A nanobody against a muconolactone Delta-isomerase family protein

This site asks a binder to cover nonpolar side chains while accommodating the charged and polar groups among them. It lies on a muconolactone Delta-isomerase family protein from Curtobacterium flaccumfaciens, where helices present proline, methionine and leucine alongside threonine and glutamine, and strands present isoleucine, tyrosine and arginine.

The target sequence, which may be one domain of the protein: MTTLIVGEIVDPTRVPSLMQEETAALTALRRDGIVGASYRSATAPQYIGFSDVADLDALRAALQQLPFVAQGAMTLRFQQVDAIPFPEDAAA

The starting nanobody: QLQLQESGPGLVKPSETLSLTCTVSGGSVFDIYTYAGWIRQPPGKGLEWIGDIYIFNITKYNPSLENRVTISVDTSKNQFSLKLSSVTAADTAVYYCAREVYTDDDGSSSTVRGQGTLVTVSS

Folding the sequences together gives this model.
């Protein structure tokens, strides 16, 4: 089971002052395996990430500690997703 | 071996728009949550911060310039740019592009800066 994480920037004025702490915190979450593949949206002020952590409450708690979230610069939403199986992917 | 190189016209007429491009090689304009930006040094004066652009196209500009400054990114060309409108002789300076390099080991960062390009505002 995989969880889609969308972080929406809702107060961009706080972003510059929190950027260094946010970078350190997100990097730590990735090193700990809490978040995996991570993207920025090309068209909106959004972080888009994926997690394979099974305990959704633990995932929510860990991400709520991100400086952007804790200081109100970013809000989070989560959506559980499954891969679409394509035959050619199985043959690889 | 991240490298930055400024390009653009060295001479701009008063009231026109100064336009510079910074080309990034050996890395991307952004990795993770780093920022990129512009500084300048007028002749005989100290460095003056112009502005930064962060991930998600969030900008922060020097309040003394903010009504005239636009910084933007073209990720397809791995470039970011500066436009400074309505220039006067006071905008004559060496302009540098810069990009933060974040190190993960202790949360520290450093800055990589281009060689600089002189822009003269003159009739």
């Amino acid at each position: 089971m995989t969880t889609l994480i969308v972080g929406e920037i809702v107060d961009p004025t706080r972003v510059p002052s929190l950027m260094q702490e946010e970078t350190a915190a997100l990097t730590a979450l990735r090193r700990d395996g809490i978040v995996g593949a991570s993207y920025r949206s090309a068209t909106a002020p959004q972080y888009i990430g994926f997690s394979d952590v099974a305990d959704l409450d633990a995932l929510r708690a860990a991400l709520q500690q991100l400086p952007f979230v804790a200081q109100g610069a970013m809000t989070l939403r989560f959506q559980q997703v499954d891969a679409i199986p394509f035959p050619e992917d199985a043959a690889a | 071996q991240l490298q930055l190189q400024e390009s653009g016209p060295g001479l701009v007429k008063p009231s026109e728009t100064l336009s510079l491009t910074c080309t990034v090689s050996g890395g991307s304009v952004f990795d993770i949550y780093t920022y990129a930006g512009w500084i300048r040094q007028p002749p005989g004066k100290g460095l003056e911060w112009i502005g930064d652009i962060y991930i998600f196209n969030i900008t922060k500009y020097n309040p003394s310039l903010e009504n005239r400054v636009t910084i933007s990114v073209d990720t397809s060309k791995n470039q970011f740019s500066l436009k400074l409108s309505s220039v006067t002789a006071a905008d004559t300076a060496v302009y540098y592009c810069a990009r933060e390099v974040y190190t993960d080991d202790d949360g520290s960062s450093s800055t990589v800066r281009g060689q600089g390009t002189l822009v003269t505002v003159s009739s």

All structures and outcomes are computed rather than measured, reflecting how a structure prediction model judges each interface. Numbering runs sequentially along each chain, not by an antibody scheme. Residues belong to the binder unless assigned to the target, and the parent sequence is the best design so far.

Trial 1 makes the replacements Tyr33→Asn, Ile58→Asp, Asp104→Asn and Ser109→Glu, and comes out far behind in the prediction. In the parent sequence, Tyr33 of CDR1 lies against target Met19, Glu22, Thr23 and Leu26, while Ile58 of CDR2 covers target Pro12 and Val15. Small polar groups probably suit these largely nonpolar patches poorly, though the variant cannot be placed reliably.

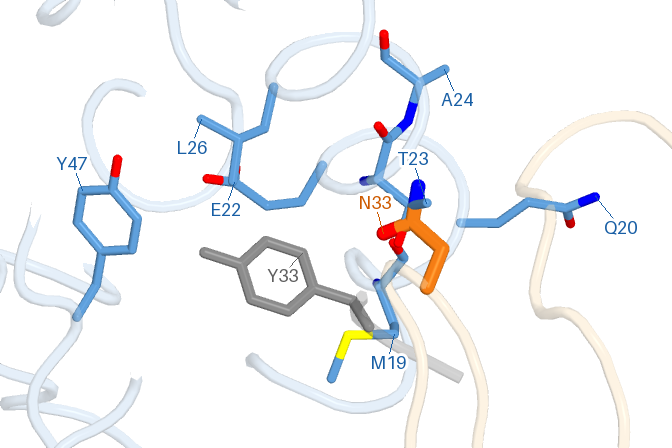
Tyr33→Asn laid onto the parent pose near target Met19, Thr23 and Leu26, with the old side chain gray, the new one orange and target residues blue. Only one of the repeated predictions is pictured each time, with dashes for its possible hydrogen bonds; the description keeps to bonds found in a majority of the models.

Trial 2 combines Phe30→Trp, Asp31→Glu, Tyr33→Phe and Ala36→Leu in CDR1 and is about as likely to bind, by the model, so the parent sequence stays. Trp30 rests on target Arg40 as phenylalanine does. Phe33 keeps target Thr23 and Leu26 but gives up Met19 and Glu22, and positions 31 and 36 make no lasting contact. Retaining aromatic rings may explain the tolerance.

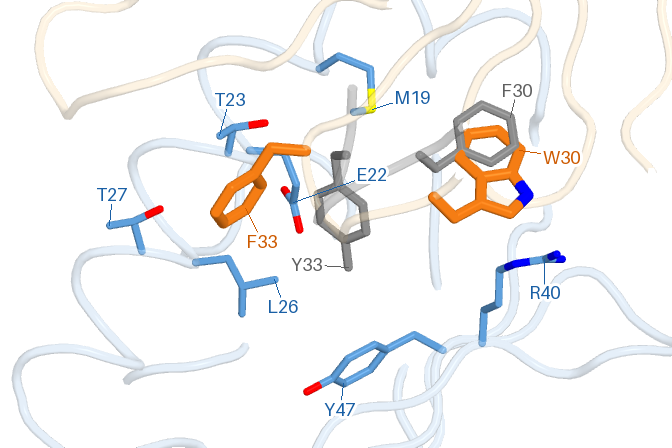
Tyr33→Phe and Phe30→Trp with target Thr23, Leu26 and Arg40.

Trial 3 pairs Tyr33→Phe with Val101→Ser in CDR3 and comes out ahead in the prediction. Phe33 now sits on target Thr23 and Thr27, while position 101 stays off the interface. In CDR2, Asn57 and the Ile55 backbone gain hydrogen bonds to target Arg40, and Phe56 trades target Ile9 and Pro45 for Phe68. The benefit may therefore be indirect, and neither replacement can claim it alone. Both are carried forward.

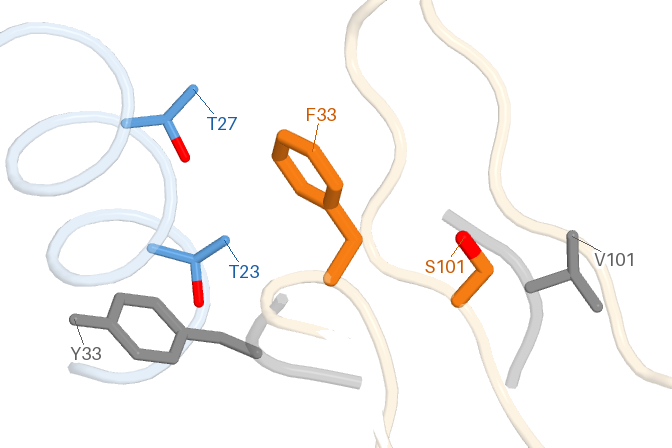
Tyr33→Phe and Val101→Ser with target Thr23 and Thr27.

With Phe30→His, Phe56→Ile, Ile58→Thr and Lys60→Tyr, trial 4 is far less likely to bind, by the model. The parent's Phe56 spans target Met19, Arg40, Gln46, Tyr47 and Phe68, and its Ile58 covers target Ile9, Pro12 and Val15. No dependable pose emerges, but losing the broad ring and adding a hydroxyl at 58 could both undermine this packing.

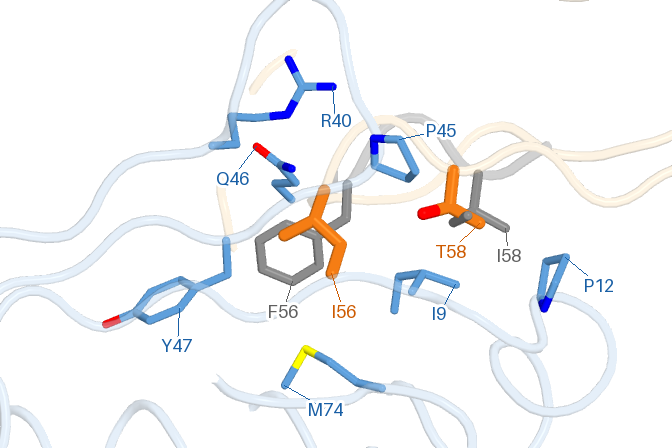
Phe56→Ile and Ile58→Thr with target Ile9, Pro12, Arg40 and Tyr47.

Trial 5, Ile32→Tyr with Asn57→Gly, falls behind in the prediction. Ile32 touches target Thr23 and hydrogen-bonds to it through the backbone, whereas Tyr32 lies on target Thr27. Gly57 loses the asparagine's hydrogen bonds to target Arg40 and to the backbone of target Ser41 and Ala44. Either loss could matter, and glycine may also loosen the loop.

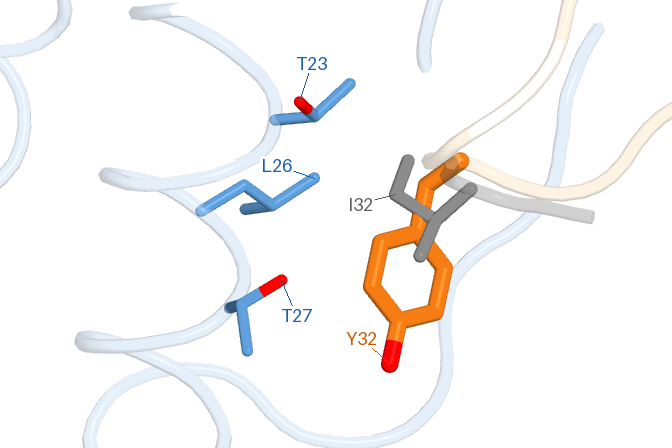
Ile32→Tyr with target Thr23, Leu26 and Thr27.

Ile32→Pro, Phe33→Ile, Phe56→Met and Asn57→Asp put trial 6 far behind in the prediction. The parent's contacts with target Thr23 and Arg40 give way to an uncertain placement. Proline restricts the backbone and removes its amide hydrogen, and both CDR1 and CDR2 lose a ring, so several causes are plausible.

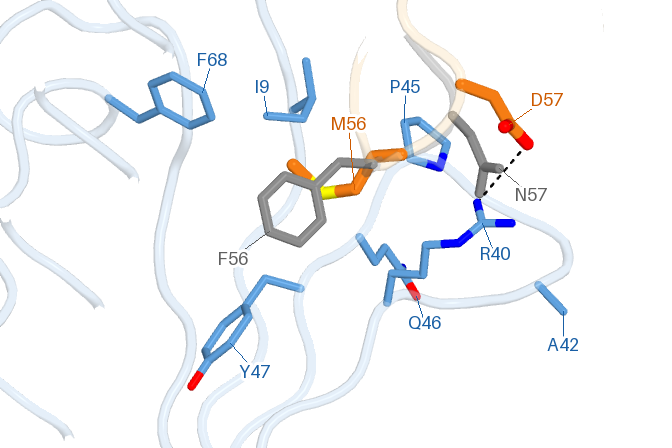
Phe56→Met and Asn57→Asp with target Arg40, Gln46 and Tyr47.

Trial 7 introduces Phe30→Asp, Ile55→Ser, Phe56→Gln and Ile58→Arg, and the model finds it much less likely to bind. Hydrophobic side chains that cover target Arg40, Tyr47, Pro12 and Val15 become polar or charged, and the binder has no convincing position. The cost of stripping water from these groups is a likely reason.

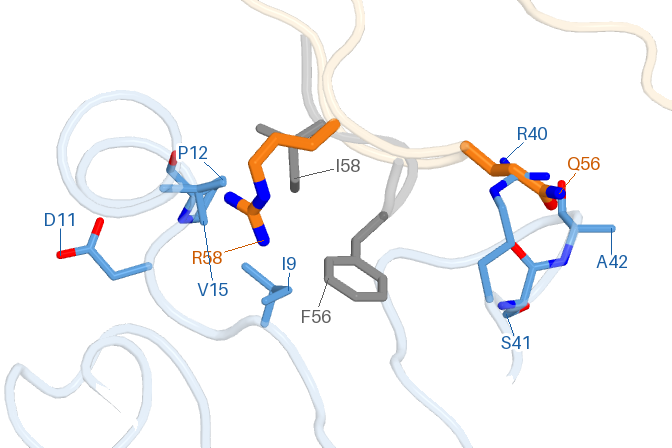
Phe56→Gln and Ile58→Arg laid onto the parent pose near target Pro12, Val15 and Arg40.

In trial 8, Phe56→Val and Tyr102→Ser come out behind in the prediction. The binder shifts, leaving Val56 on target Thr43, away from the ring's former site, and Ile55 and Asn57 without their hydrogen bonds to target Arg40. In CDR3, Ser102 loses the tyrosine's contact with target Met19 and Gln20. Both new side chains seem too short to fill the vacated space.

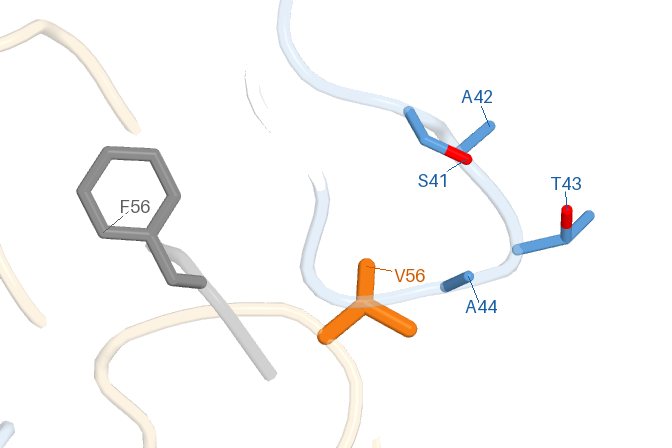
Phe56→Val with target Ser41, Ala42, Thr43 and Ala44.

Trial 9 makes Ile32→Phe and Asn57→Asp and draws roughly level in the prediction, so neither is kept. Phe32 loses the backbone hydrogen bond to target Thr23 but spreads over target Glu22, Thr23 and Leu26. Asp57 exchanges the asparagine's hydrogen bonds for a salt bridge with target Arg40. Gains and losses may cancel.

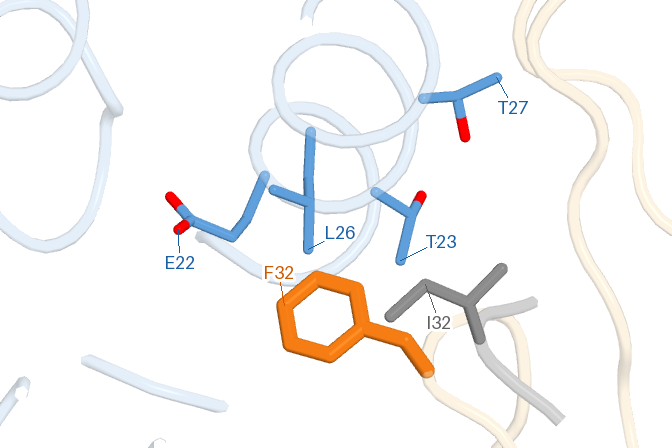
Ile32→Phe with target Glu22, Thr23 and Leu26.

Trial 10 carries Ile55→Tyr, Asn57→Trp, Ile58→Met and Tyr102→Ile and is far less likely to bind, by the model. Large rings may crowd the place where Ile55 and Asn57 hydrogen-bond to target Arg40, while the ring on target Met19 and Gln20 is removed. Without a trustworthy pose, the cause remains open.

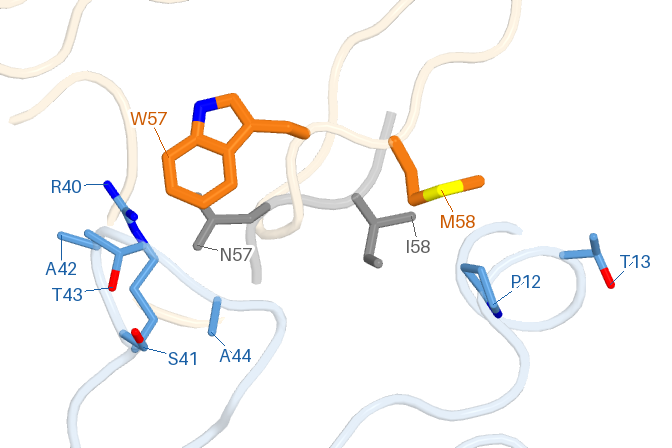
Asn57→Trp and Ile58→Met with target Pro12, Arg40 and Ala44.

Tyr54→Trp, Ile55→Glu, Phe56→Ile and Tyr102→Phe leave trial 11 behind in the prediction. Trp54 retains target Pro16 and Met19, Phe102 adds target Thr23, and Glu55 forms a salt bridge with target Arg40. However, Ile56 moves to the target loop at Ala42, Thr43 and Ala44, and Asn57 loses its bonds to target Arg40 and Ser41. The resemblance to trial 8 suggests that a branched aliphatic side chain cannot seat CDR2 as Phe56 does.

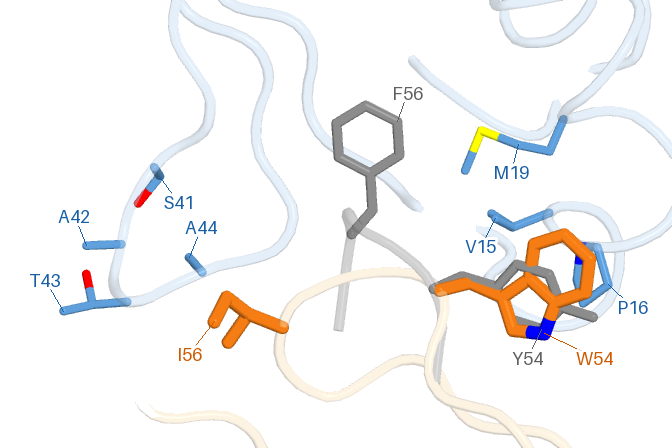
Phe56→Ile and Tyr54→Trp with target Pro16, Met19 and Thr43.

Trial 12 combines Ile32→Tyr, Ala36→Leu, Glu100→Thr and Ser109→Thr and comes out far ahead in the prediction. Where Ile32 touches target Thr23, Tyr32 reaches target Leu26, Arg40 and Tyr47, bridging helix and strands. Phe33 exchanges target Thr27 for Leu26, Phe56 leaves target Tyr47 and regains Ile9 and Pro45, and Ile55 loses its backbone bond to target Arg40.

A ring with a polar tip plausibly suits that mixed patch. Yet the same tyrosine sits elsewhere in trial 5, so keeping Asn57 may matter, as may the other replacements, which make no stable target contact but could shape the loops. All four enter the parent sequence.

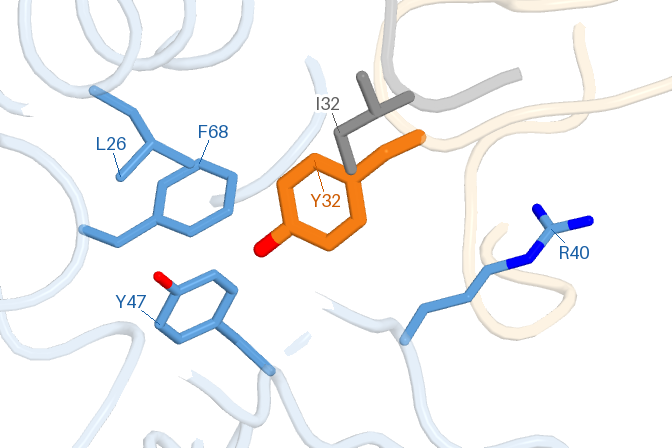
Ile32→Tyr with target Leu26, Arg40 and Tyr47.

With Phe56→Tyr and Tyr102→Arg, trial 13 is much less likely to bind, by the model. Tyr56 keeps target Ile9, Arg40, Pro45 and Gln46 and adds Tyr47 and Phe68, but the binder moves and Tyr32 loses target Arg40 and Tyr47. Arg102 holds target Gln20 while releasing Met19 and Thr23. Wider contact at 56 apparently does not repay the losses in the other loops.

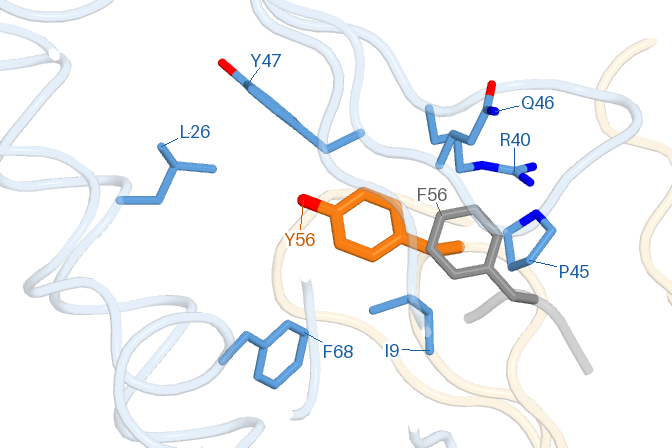
Phe56→Tyr with target Arg40, Tyr47 and Phe68.

Trial 14 makes Phe30→Met, Phe56→Tyr, Ile58→Val and Gly107→Val and lands far behind in the prediction. Positions 30 and 107 are marginal to the interface, and Val58 trades target Pro16 for Ile9. Tyr56 extends to target Tyr47, Phe68 and Met74, and again Tyr32 loses target Arg40 and Tyr47. The hydroxyl at 56 may alter the ring's seating at CDR1's expense.

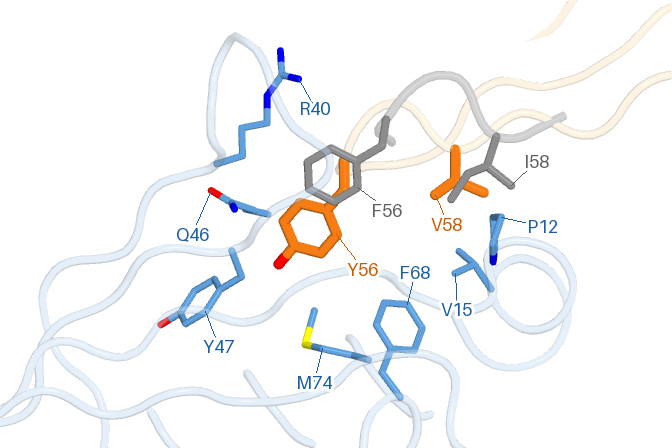
Phe56→Tyr and Ile58→Val with target Pro12, Val15, Tyr47 and Met74.

In trial 15, Phe30→Trp, Asp31→Glu, Tyr32→Phe and Thr34→Val make binding far less likely, by the model. Phe32 keeps target Leu26 and Tyr47 but loses Arg40, while the other replaced positions have little or no contact before or after. Since Trp30 and Glu31 are tolerated in trial 2, suspicion falls on the missing hydroxyl at 32 or an indirect effect of Val34.

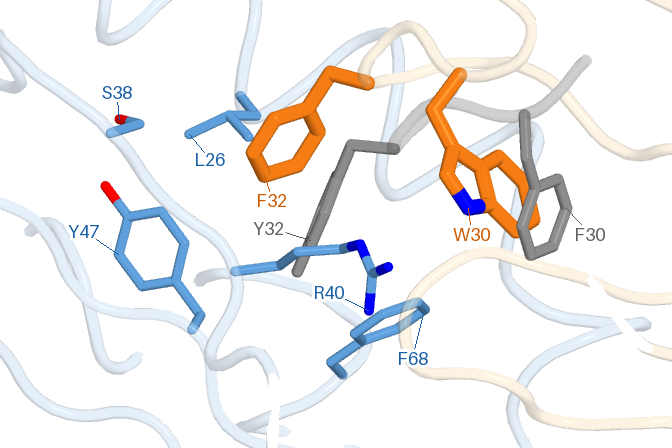
Tyr32→Phe and Phe30→Trp with target Leu26, Arg40 and Tyr47.

Trial 16, Tyr32→Phe with Tyr54→Phe, comes out far behind in the prediction. Phe54 preserves the contact with target Pro16 and Met19, but Phe32 retains only target Leu26, losing Arg40 and Tyr47. This strengthens the inference that the hydroxyl helps position Tyr32, although that replacement is not tested alone.

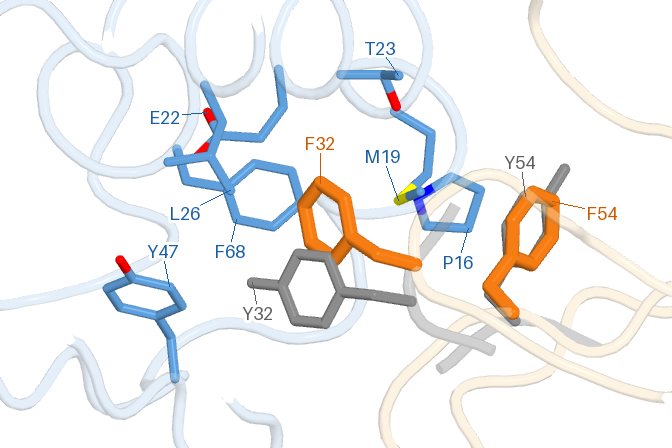
Tyr32→Phe and Tyr54→Phe with target Pro16, Met19, Leu26 and Tyr47.

Trial 17 pairs Phe33→Tyr with Tyr102→Asn, and the model rates it far less likely to bind. Tyr33 gains a hydrogen bond to target Thr27 but leaves Leu26. Asn102 merely grazes target Thr23, where tyrosine also covers Met19 and Gln20, and Tyr32 slips from target Arg40 and Tyr47. The lost packing seems to outweigh the new bond.

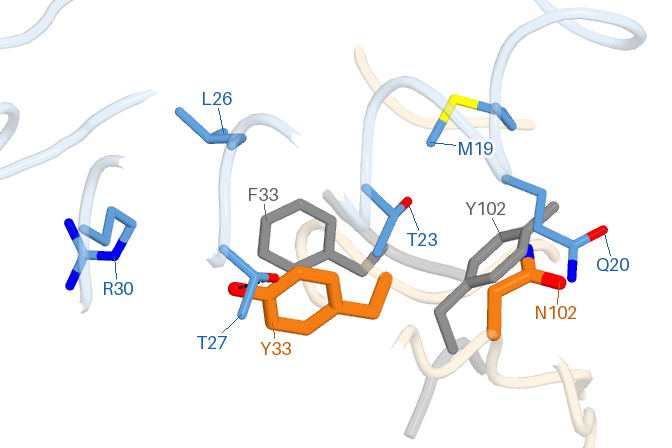
Phe33→Tyr and Tyr102→Asn with target Met19, Thr23 and Thr27.

Asp31→Ser, Phe33→Gln, Phe56→Trp and Gly107→Trp place trial 18 far behind in the prediction. Gln33 only brushes the target helix that phenylalanine lies against. Trp56 exchanges target Ile9, Arg40 and Gln46 for Met19, Tyr47 and Phe68, and Trp107 meets target Gln20 and Glu21, with a backbone hydrogen bond to the former. The added bulk may drive the accompanying change of pose, which takes Tyr32 off target Arg40 and Tyr47.

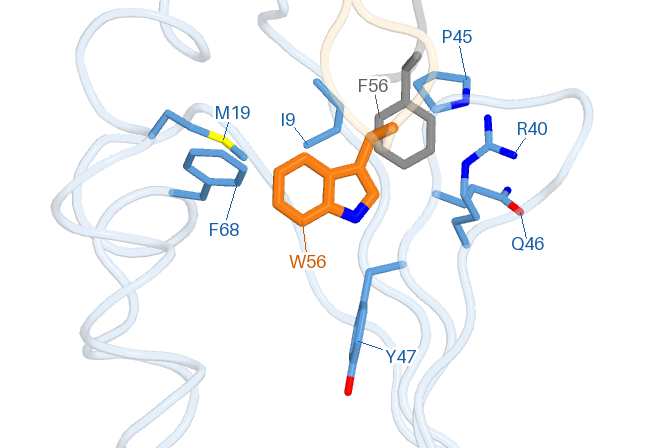
Phe56→Trp with target Met19, Pro45, Tyr47 and Phe68.

The best design overall is that of trial 12: QLQLQESGPGLVKPSETLSLTCTVSGGSVFDYFTYLGWIRQPPGKGLEWIGDIYIFNITKYNPSLENRVTISVDTSKNQFSLKLSSVTAADTAVYYCARTSYTDDDGSTSTVRGQGTLVTVSS

It carries Ile32→Tyr, Tyr33→Phe, Ala36→Leu, Glu100→Thr, Val101→Ser and Ser109→Thr. By the model it is far more likely to bind than the starting nanobody, with moderate confidence in the interface.

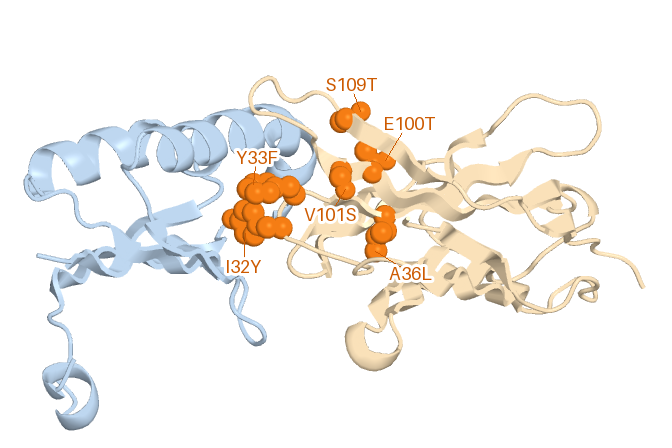
The final complex, with the target pale blue, the binder pale orange and side chains that differ from the start as orange spheres.

The predictions favor aromatic packing from all three loops. They prefer tyrosine at 32, linking target Leu26, Arg40 and Tyr47, together with phenylalanine at 56 on target Ile9, Arg40, Pro45 and Gln46. Along the helices, Phe33 covers target Thr23 and Leu26, Tyr54 covers target Pro16 and Met19, and Tyr102 covers target Met19, Gln20 and Thr23. Nonpolar Ile58 suits target Pro12, Val15 and Pro16, with Lys60 also against target Pro16, while Asp105 supplies a salt bridge to target Arg31.

Because replacements always come in groups, these preferences are inferences. The predictions argue against removing the hydroxyl at 32, losing the rings at 33 or 102, making 58 polar, or changing Phe56, where smaller, larger and more polar substitutes all appear in designs that fall behind. They favor preserving the joint fit of Tyr32 and Phe56 around target Arg40 over adding contacts that disturb it.